# Substitutions in a minibinder against a DUF2787 protein

The target was a DUF2787 domain-containing protein from Vibrionaceae.

Target sequence: MKRELLVHGKDLALPKSLHRHLEVVLDSFSLRADINRLSVNFRDISYYHRREGLHPVEMRFERDEDNRHIWKLVFIASFSYPDEHSPNVAPELYFNFKRGWFYQPDIQGCELARPQVIDLFTSWALAFCRQLRNQHFDDISANEIRT

Starting binder sequence: MSDRRERLKKLLESFRELFGDAALKRLLEYFKNSSEDSEEYLRSLLEFFEDFAEDFGQSILIS

The two are predicted to dock like this:
């Protein structure tokens, strides 16, 4: 059965191109029937080695309670090294659709449903789709989450 | 009453250790300026940082 994507919440819709790409990605994984949460991680491995290339992205999905083929997008996060001496990446963008949170380290304000945040997400999503189409991520994997 | 504050203290320390003191201070100031009283402030902090900790607690990208 093909997996169907819905976005959590009511305040923001995905651009159509992102929605289609994510449904394809979700269909590509063999997932256990009993898991209800997963993350999909998009990585350019050279970013971790050389700090060059695409910033890693995590997308979190939850299975719908009533329709087991439906997955709901919980959040999208992008990560980067905060400075040249940081040993680990940290979130640089966080869009939580379920709870309506936005986070960016240098910016105050945590509401997702602001025009400026919606514009940022739209621009980010279109750039992300170009990166997917051009196969710039060399590691796309699913992490099944138990809780 | 002290269990909510102690839980929040742990969440804030985990955030500080992972993401730095400057980022934490900006968030605390935001919620302080956005809250009408101390109960709303505590509740907002718990809501945000519990969600943040849950979301990133299972992340394999943070290493």
């Amino acid at each position: 059965m093909k997996r169907e994507l819905l976005v959590h919440g009511k305040d923001l819709a995905l651009p159509k191109s992102l929605h289609r790409h994510l449904e394809v990605v979700l269909d590509s994984f063999s997932l256990r029937a009993d898991i209800n949460r997963l993350s999909v991680n998009f990585r350019d491995i050279s970013y971790y080695h050389r700090r060059e290339g695409l910033h890693p992205v995590e997308m979190r999905f939850e299975r719908d309670e009533d329709n087991r083929h439906i997955w709901k997008l919980v959040f999208i996060a992008s990560f980067s090294y905060p400075d040249e001496h940081s040993p680990n990446v940290a979130p640089e963008l966080y869009f939580n659709f379920k709870r309506g949170w936005f986070y960016q380290p240098d910016i105050q304000g945590c509401e997702l449903a602001r025009p400026q945040v919606i514009d940022l997400f739209t621009s980010w999503a279109l750039a992300f789709c170009r990166q997917l189409r051009n196969q710039h991520f060399d590691d796309i994997s699913a992490n099944e989450i138990r809780t | 009453m002290s269990d909510r504050r102690e839980r929040l203290k742990k969440l804030l320390e985990s955030f500080r250790e992972l993401f730095g003191d400057a980022a934490l201070k900006r968030l605390l100031e935001y919620f302080k300026n956005s809250s009408e009283d101390s109960e709303e402030y505590l509740r907002s902090l718990l809501e945000f940082f519990e969600d943040f900790a849950e979301d990133f607690g299972q992340s394999i990208l943070i290493s």

None of these binders was made or assayed; all structures and effects on binding are computed predictions.

## Round 1. Binder positions 47 and 51

Changing glutamate 47 to methionine and aspartate 51 to isoleucine, both in helix 3, was predicted to improve binding, and the pair was carried forward. Ile51 still packed against target Arg99 and Trp101, although it lacked the aspartate's salt bridge and hydrogen bond to them. Met47, like the glutamate, only grazed Trp101. Uncharged side chains may better suit this partly aromatic surface.

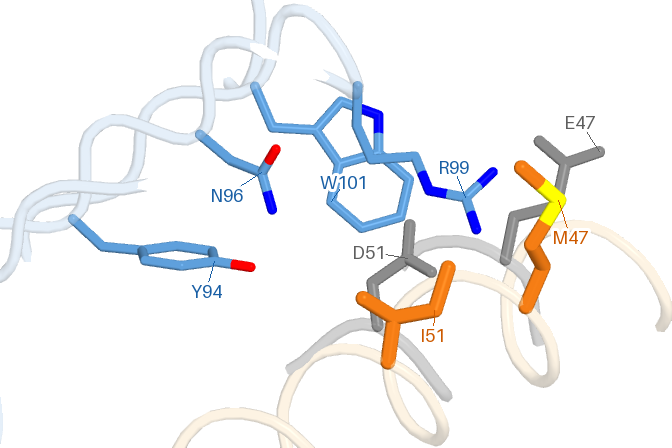
Aspartate 51 to isoleucine and glutamate 47 to methionine near target Arg99 and Trp101, with old side chains gray, new ones orange and target residues blue. The close-ups each come from a single predicted structure, whose polar contacts are dashed; a bond that most other predictions lack is treated as absent in the text.

## Round 2. Binder positions 61 and 62

Leucine 61 to isoleucine and isoleucine 62 to asparagine, in the C-terminal tail, were together predicted to improve binding and entered the incumbent. Ile61 gave up target Val57 and Glu58, kept Asn41, Arg43, Pro56 and Phe79, and formed a backbone hydrogen bond to Tyr48. Residue 62 left target Phe79 for Asn88 and a hydrogen bond to the Val89 backbone. The new bonds may have anchored the tail.

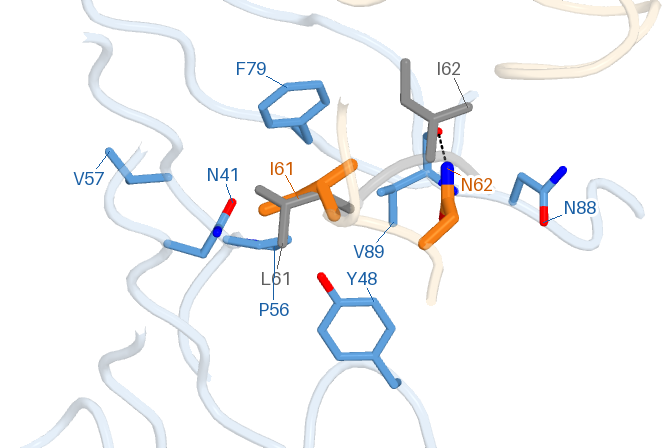
Leucine 61 to isoleucine and isoleucine 62 to asparagine, with target Tyr48, Phe79, Asn88 and Val89.

## Round 3. Binder positions 26, 54 and 62

Arginine 26 to asparagine, glutamate 54 to glutamine and asparagine 62 to tryptophan were predicted to impair binding severely and were discarded. Residue 26 in helix 2 made only marginal contact either way. Gln54 lost the salt bridge to target Arg99, while Trp62 lost both the packing on Asn88 and the bond to Val89. The bulky indole may have fitted poorly, but its effect was not isolated.

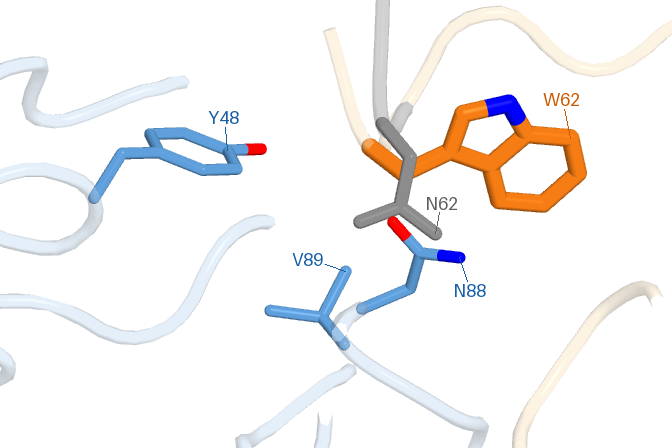
Asparagine 62 to tryptophan, with target Tyr48, Asn88 and Val89.

## Round 4. Binder position 62

Asparagine 62 to glutamine was predicted to leave binding essentially unchanged, so the incumbent stood. The longer amide preserved the contact with target Asn88 and the hydrogen bond to the Val89 backbone, and also packed on Val89. Either amide apparently served.

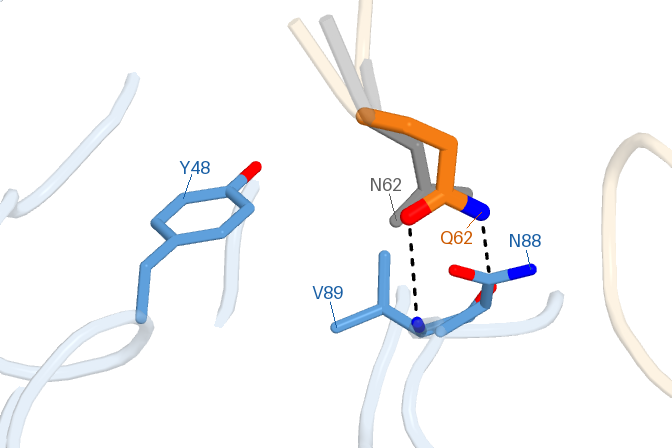
Asparagine 62 to glutamine beside target Asn88 and Val89.

## Round 5. Binder positions 26 and 61

The combination of arginine 26 to tyrosine and isoleucine 61 to valine was predicted to impair binding and was dropped. Tyr26 remained as peripheral as the arginine. Val61 kept the backbone bond to target Tyr48 and reached Val89, but no longer packed on Asn41 or Arg43. With one carbon fewer, it may have underfilled this site.

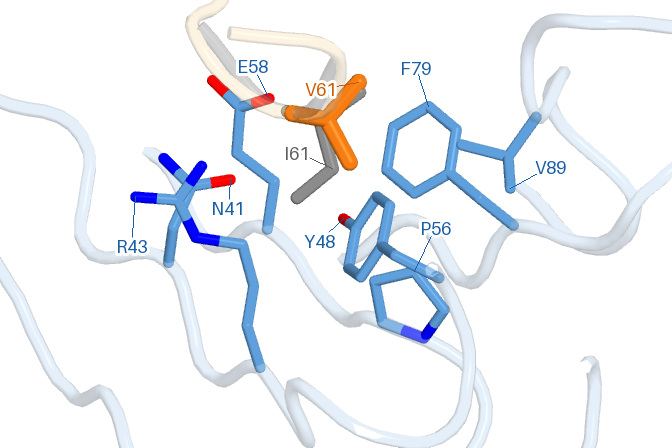
Isoleucine 61 to valine among target Asn41, Arg43, Tyr48, Pro56, Phe79 and Val89.

## Round 6. Binder positions 55 and 60

Aspartate 55 to glutamate with isoleucine 60 to tyrosine was predicted to impair binding greatly, and neither was kept. In helix 3, Asp55 had hydrogen-bonded to target Tyr94 and Asn96; the longer glutamate exchanged both bonds for a salt bridge to Arg99. In the tail, Tyr60 lost contact with target Asn41. Aspartate's shorter reach plausibly mattered, although the tyrosine may have shared the cost.

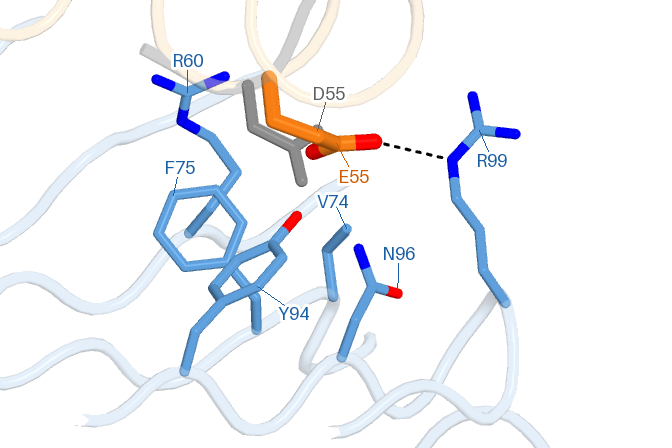
Aspartate 55 to glutamate, with target Tyr94, Asn96 and Arg99.

## Round 7. Binder position 22

Alanine 22 to leucine, in helix 2, was predicted to have little effect on binding and was not adopted. Leucine kept the contact with target Pro82 and extended to Asp83, whose charged side chain would offer little to a hydrocarbon.

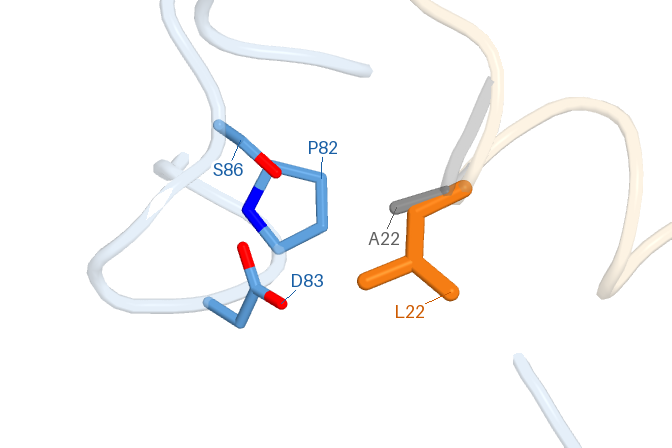
Alanine 22 to leucine near target Pro82 and Asp83.

## Round 8. Binder positions 47 and 51

Reverting methionine 47 to glutamate and isoleucine 51 to aspartate was predicted to impair binding sharply, and the incumbent was retained. Asp51 recovered its salt bridge to target Arg99 and hydrogen bond to Trp101, whereas Glu47 lost the packing on Trp101 that methionine made in the incumbent. In agreement with round 1, the cost of shielding carboxylates from water may have outweighed the bonds they formed.

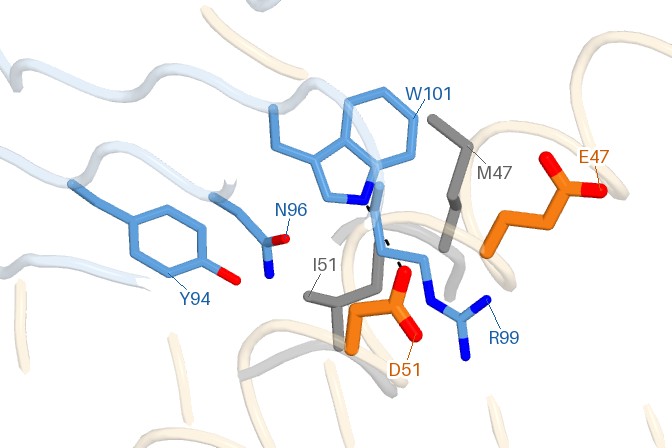
Isoleucine 51 to aspartate and methionine 47 to glutamate, with target Arg99 and Trp101.

## Round 9. Binder positions 30, 34 and 52

Tyrosine 30 to alanine, serine 34 to isoleucine and phenylalanine 52 to methionine were jointly predicted to improve binding, giving a new incumbent. In helix 2, Tyr30 had contacted target Gln108 and Gly109; alanine lay against Asp106 and Ile107 instead. Loop residue 34, previously without a stable partner, packed on target Gln108. Met52 in helix 3 kept target Tyr94 but lost Pro91 and Tyr103. Less bulk may have let helix 2 settle against the target loop, though no substitution was tried alone.

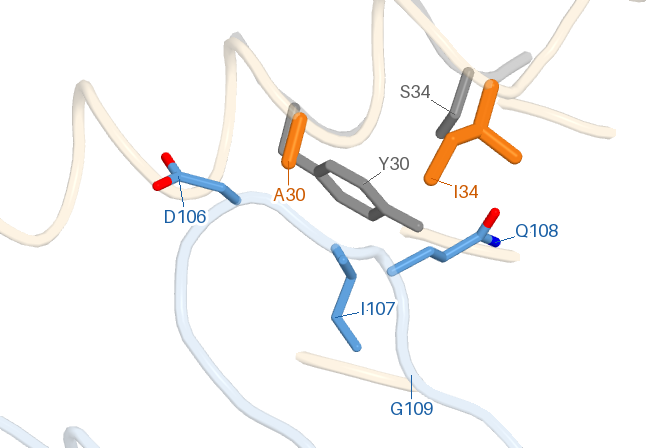
Tyrosine 30 to alanine and serine 34 to isoleucine along target Asp106, Ile107, Gln108 and Gly109.

## Round 10. Binder positions 27, 34 and 51

Leucine 27 to phenylalanine, isoleucine 34 to threonine and isoleucine 51 to tryptophan were predicted to make no appreciable difference to binding and were set aside. Phe27 in helix 2 added target Pro91 to its contact with Tyr103, but Thr34 lost Gln108, and Trp51 kept Arg99 while losing Trp101. Gains and losses may have cancelled.

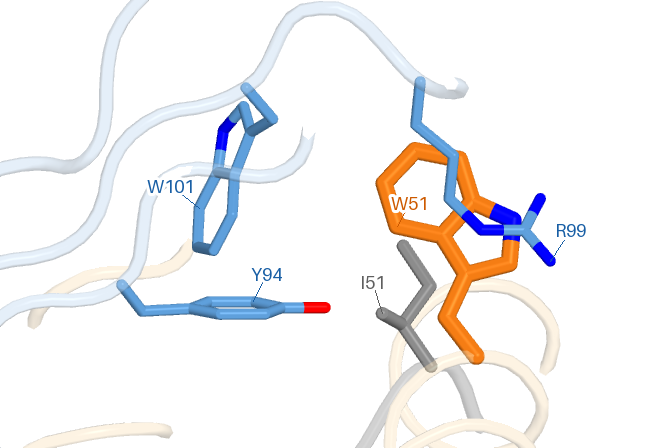
Isoleucine 51 to tryptophan, with target Tyr94, Arg99 and Trp101.

## Round 11. Binder position 27

On its own, leucine 27 to valine was predicted to improve binding, and it was carried forward. Valine scarcely reached target Tyr103, on which leucine had packed. However, binder Arg26 gained a backbone-to-backbone hydrogen bond with target Asp106, binder Glu29 packed on that same residue, and binder Ala30 shifted from it to Gln108. The benefit was probably indirect, through a repositioning of helix 2.

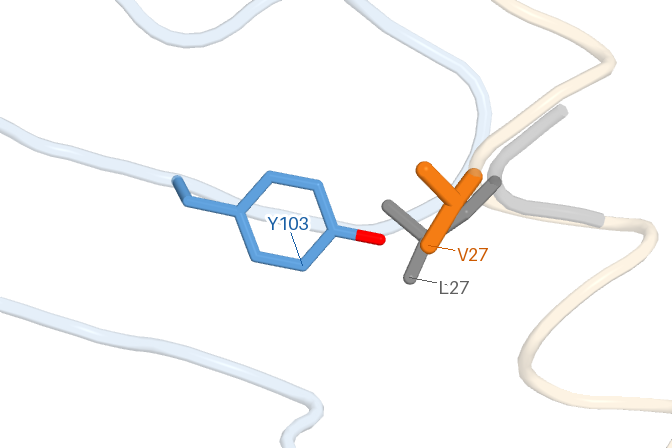
Leucine 27 to valine beside target Tyr103.

## Round 12. Binder positions 47 and 54

With methionine 47 to phenylalanine and glutamate 54 to tryptophan, binding was predicted to stay about the same, as did the incumbent. Phe47 packed on target Trp101 as methionine had. Trp54 traded the salt bridge to target Arg99 for packing on Arg37. That bridge thus appeared replaceable, and its loss may not explain round 3.

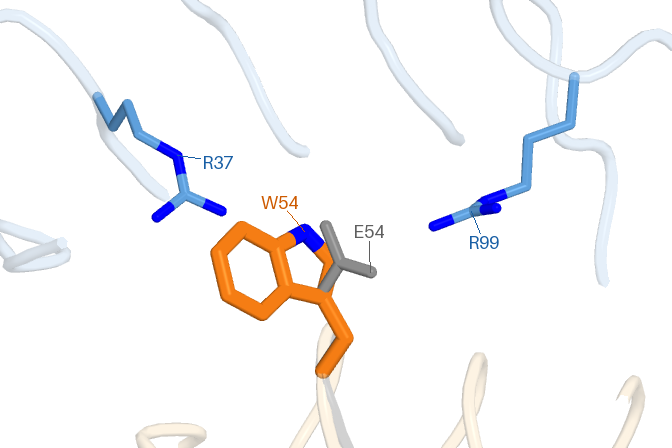
Glutamate 54 to tryptophan, with target Arg37 and Arg99.

## Round 13. Binder positions 23 and 62

Alanine 23 to tryptophan and asparagine 62 to proline were predicted to impair binding and were rejected. Alanine in helix 2 had hardly touched the target, whereas Trp23 packed on Pro82, Ala90 and Pro91 and hydrogen-bonded to the Pro91 backbone. Yet binder Arg26 lost its backbone bond to target Asp106, and Glu29 its packing there, suggesting that the indole displaced the helix. Pro62 kept target Asn88 but bonded to Val89 through its backbone instead of a side chain, which may also have contributed.

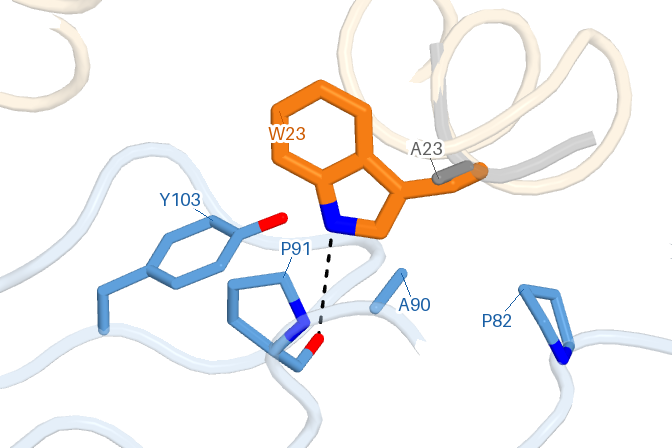
Alanine 23 to tryptophan near target Pro82, Ala90 and Pro91.

## Round 14. Binder position 48

Phenylalanine 48 to methionine, in helix 3, was predicted to be roughly neutral for binding and was not retained. Both side chains packed on target Trp101 and Tyr103, suggesting that a flexible hydrophobic group could cover these rings as well as an aromatic one.

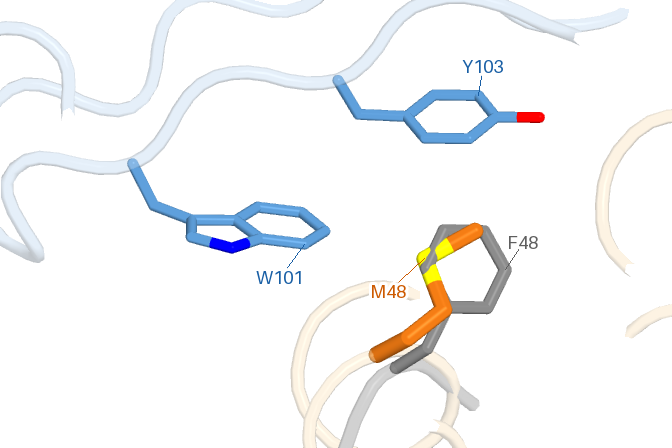
Phenylalanine 48 to methionine against target Trp101 and Tyr103.

## Round 15. Binder position 51

Isoleucine 51 to glutamine was predicted to change binding little, leaving the incumbent in place. Glutamine touched target Arg99 but lost the isoleucine's packing on Tyr94 and Trp101. This tolerance suggested that rounds 1 and 8 reflected charge, or position 47, more than any need for hydrophobic packing at 51.

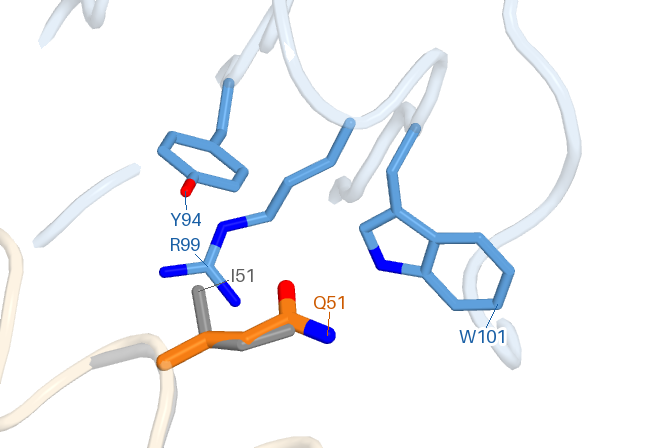
Isoleucine 51 to glutamine, with target Tyr94, Arg99 and Trp101.

## Round 16. Binder position 58

Glutamine 58 to asparagine, in the tail, was predicted to leave binding much as it was and was not taken up. The shorter amide lost the packing on target Ile145 and Arg146 and the hydrogen bond to the Arg146 backbone. Its own backbone still bonded to target Asn143, so the side-chain contacts seemed dispensable.

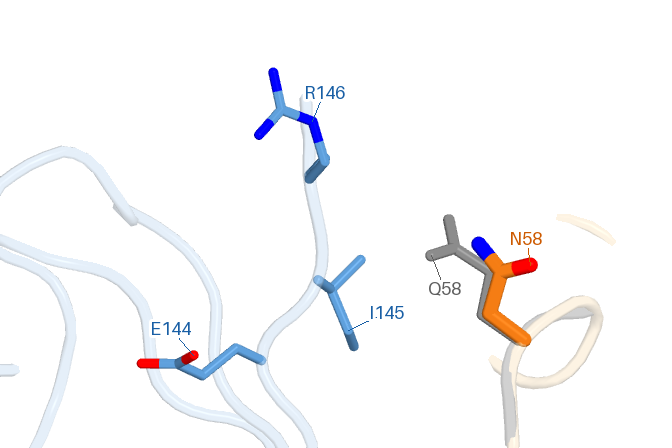
Glutamine 58 to asparagine near target Ile145 and Arg146.

## Round 17. Binder position 60

Isoleucine 60 to valine was predicted to have no clear effect on binding, and isoleucine stayed. Valine lost target Asn41 but preserved the packing on Asn143 and the backbone bond to Arg43. Tyr60 had also lost Asn41, so that loss alone probably did not account for round 6.

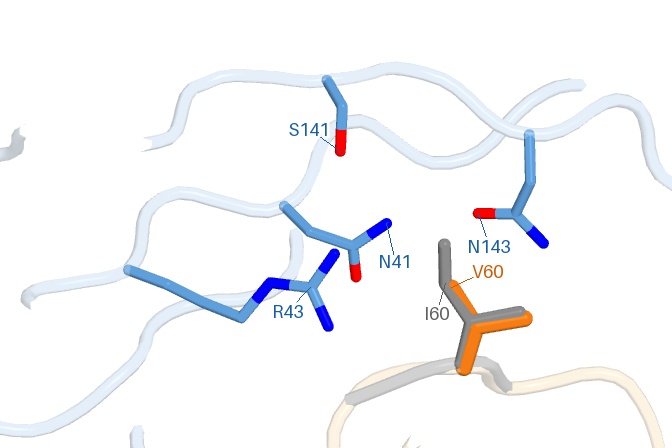
Isoleucine 60 to valine, with target Asn41, Arg43 and Asn143.

## Final design and target preferences

The best design combined the substitutions of rounds 1, 2, 9 and 11. It was predicted to bind far better than the starting binder, with a confidently modelled interface.

Final binder sequence: MSDRRERLKKLLESFRELFGDAALKRVLEAFKNISEDSEEYLRSLLMFFEIMAEDFGQSIINS

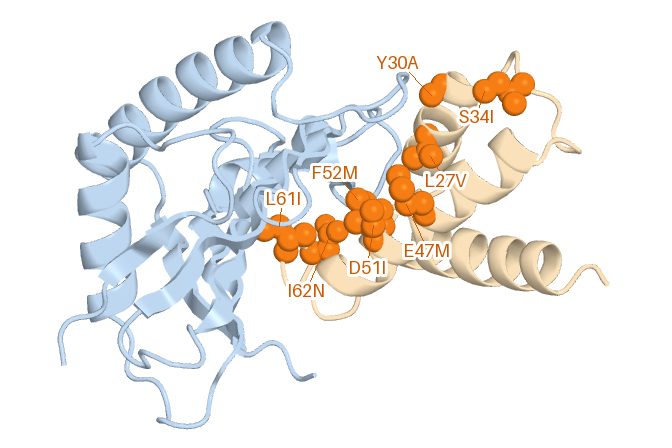
The whole final complex, with the target pale blue, the binder pale orange and side chains that differ from the start as orange spheres.

Along helix 3, the predictions favored hydrophobic side chains at binder positions 47 and 48 against target Trp101 and Tyr103, an uncharged residue at 51, and aspartate at 55 to bond with target Tyr94 and Asn96. Binder Phe19 and Phe56, never varied, covered the nonpolar surface around target Phe79.

In helix 2, they favored small residues at 23, 27 and 30, which apparently let the binder approach the target loop from Asp106 to Gln108. In the tail, they favored isoleucine or valine at 60, isoleucine at 61 and an amide at 62, with hydrogen bonds to target Arg43, Tyr48 and Val89.

The predictions argued against paired carboxylates at binder positions 47 and 51. Less certainly, because each came with other substitutions, they disfavored tryptophan at 23, glutamate at 55, tyrosine at 60, valine at 61, and tryptophan or proline at 62.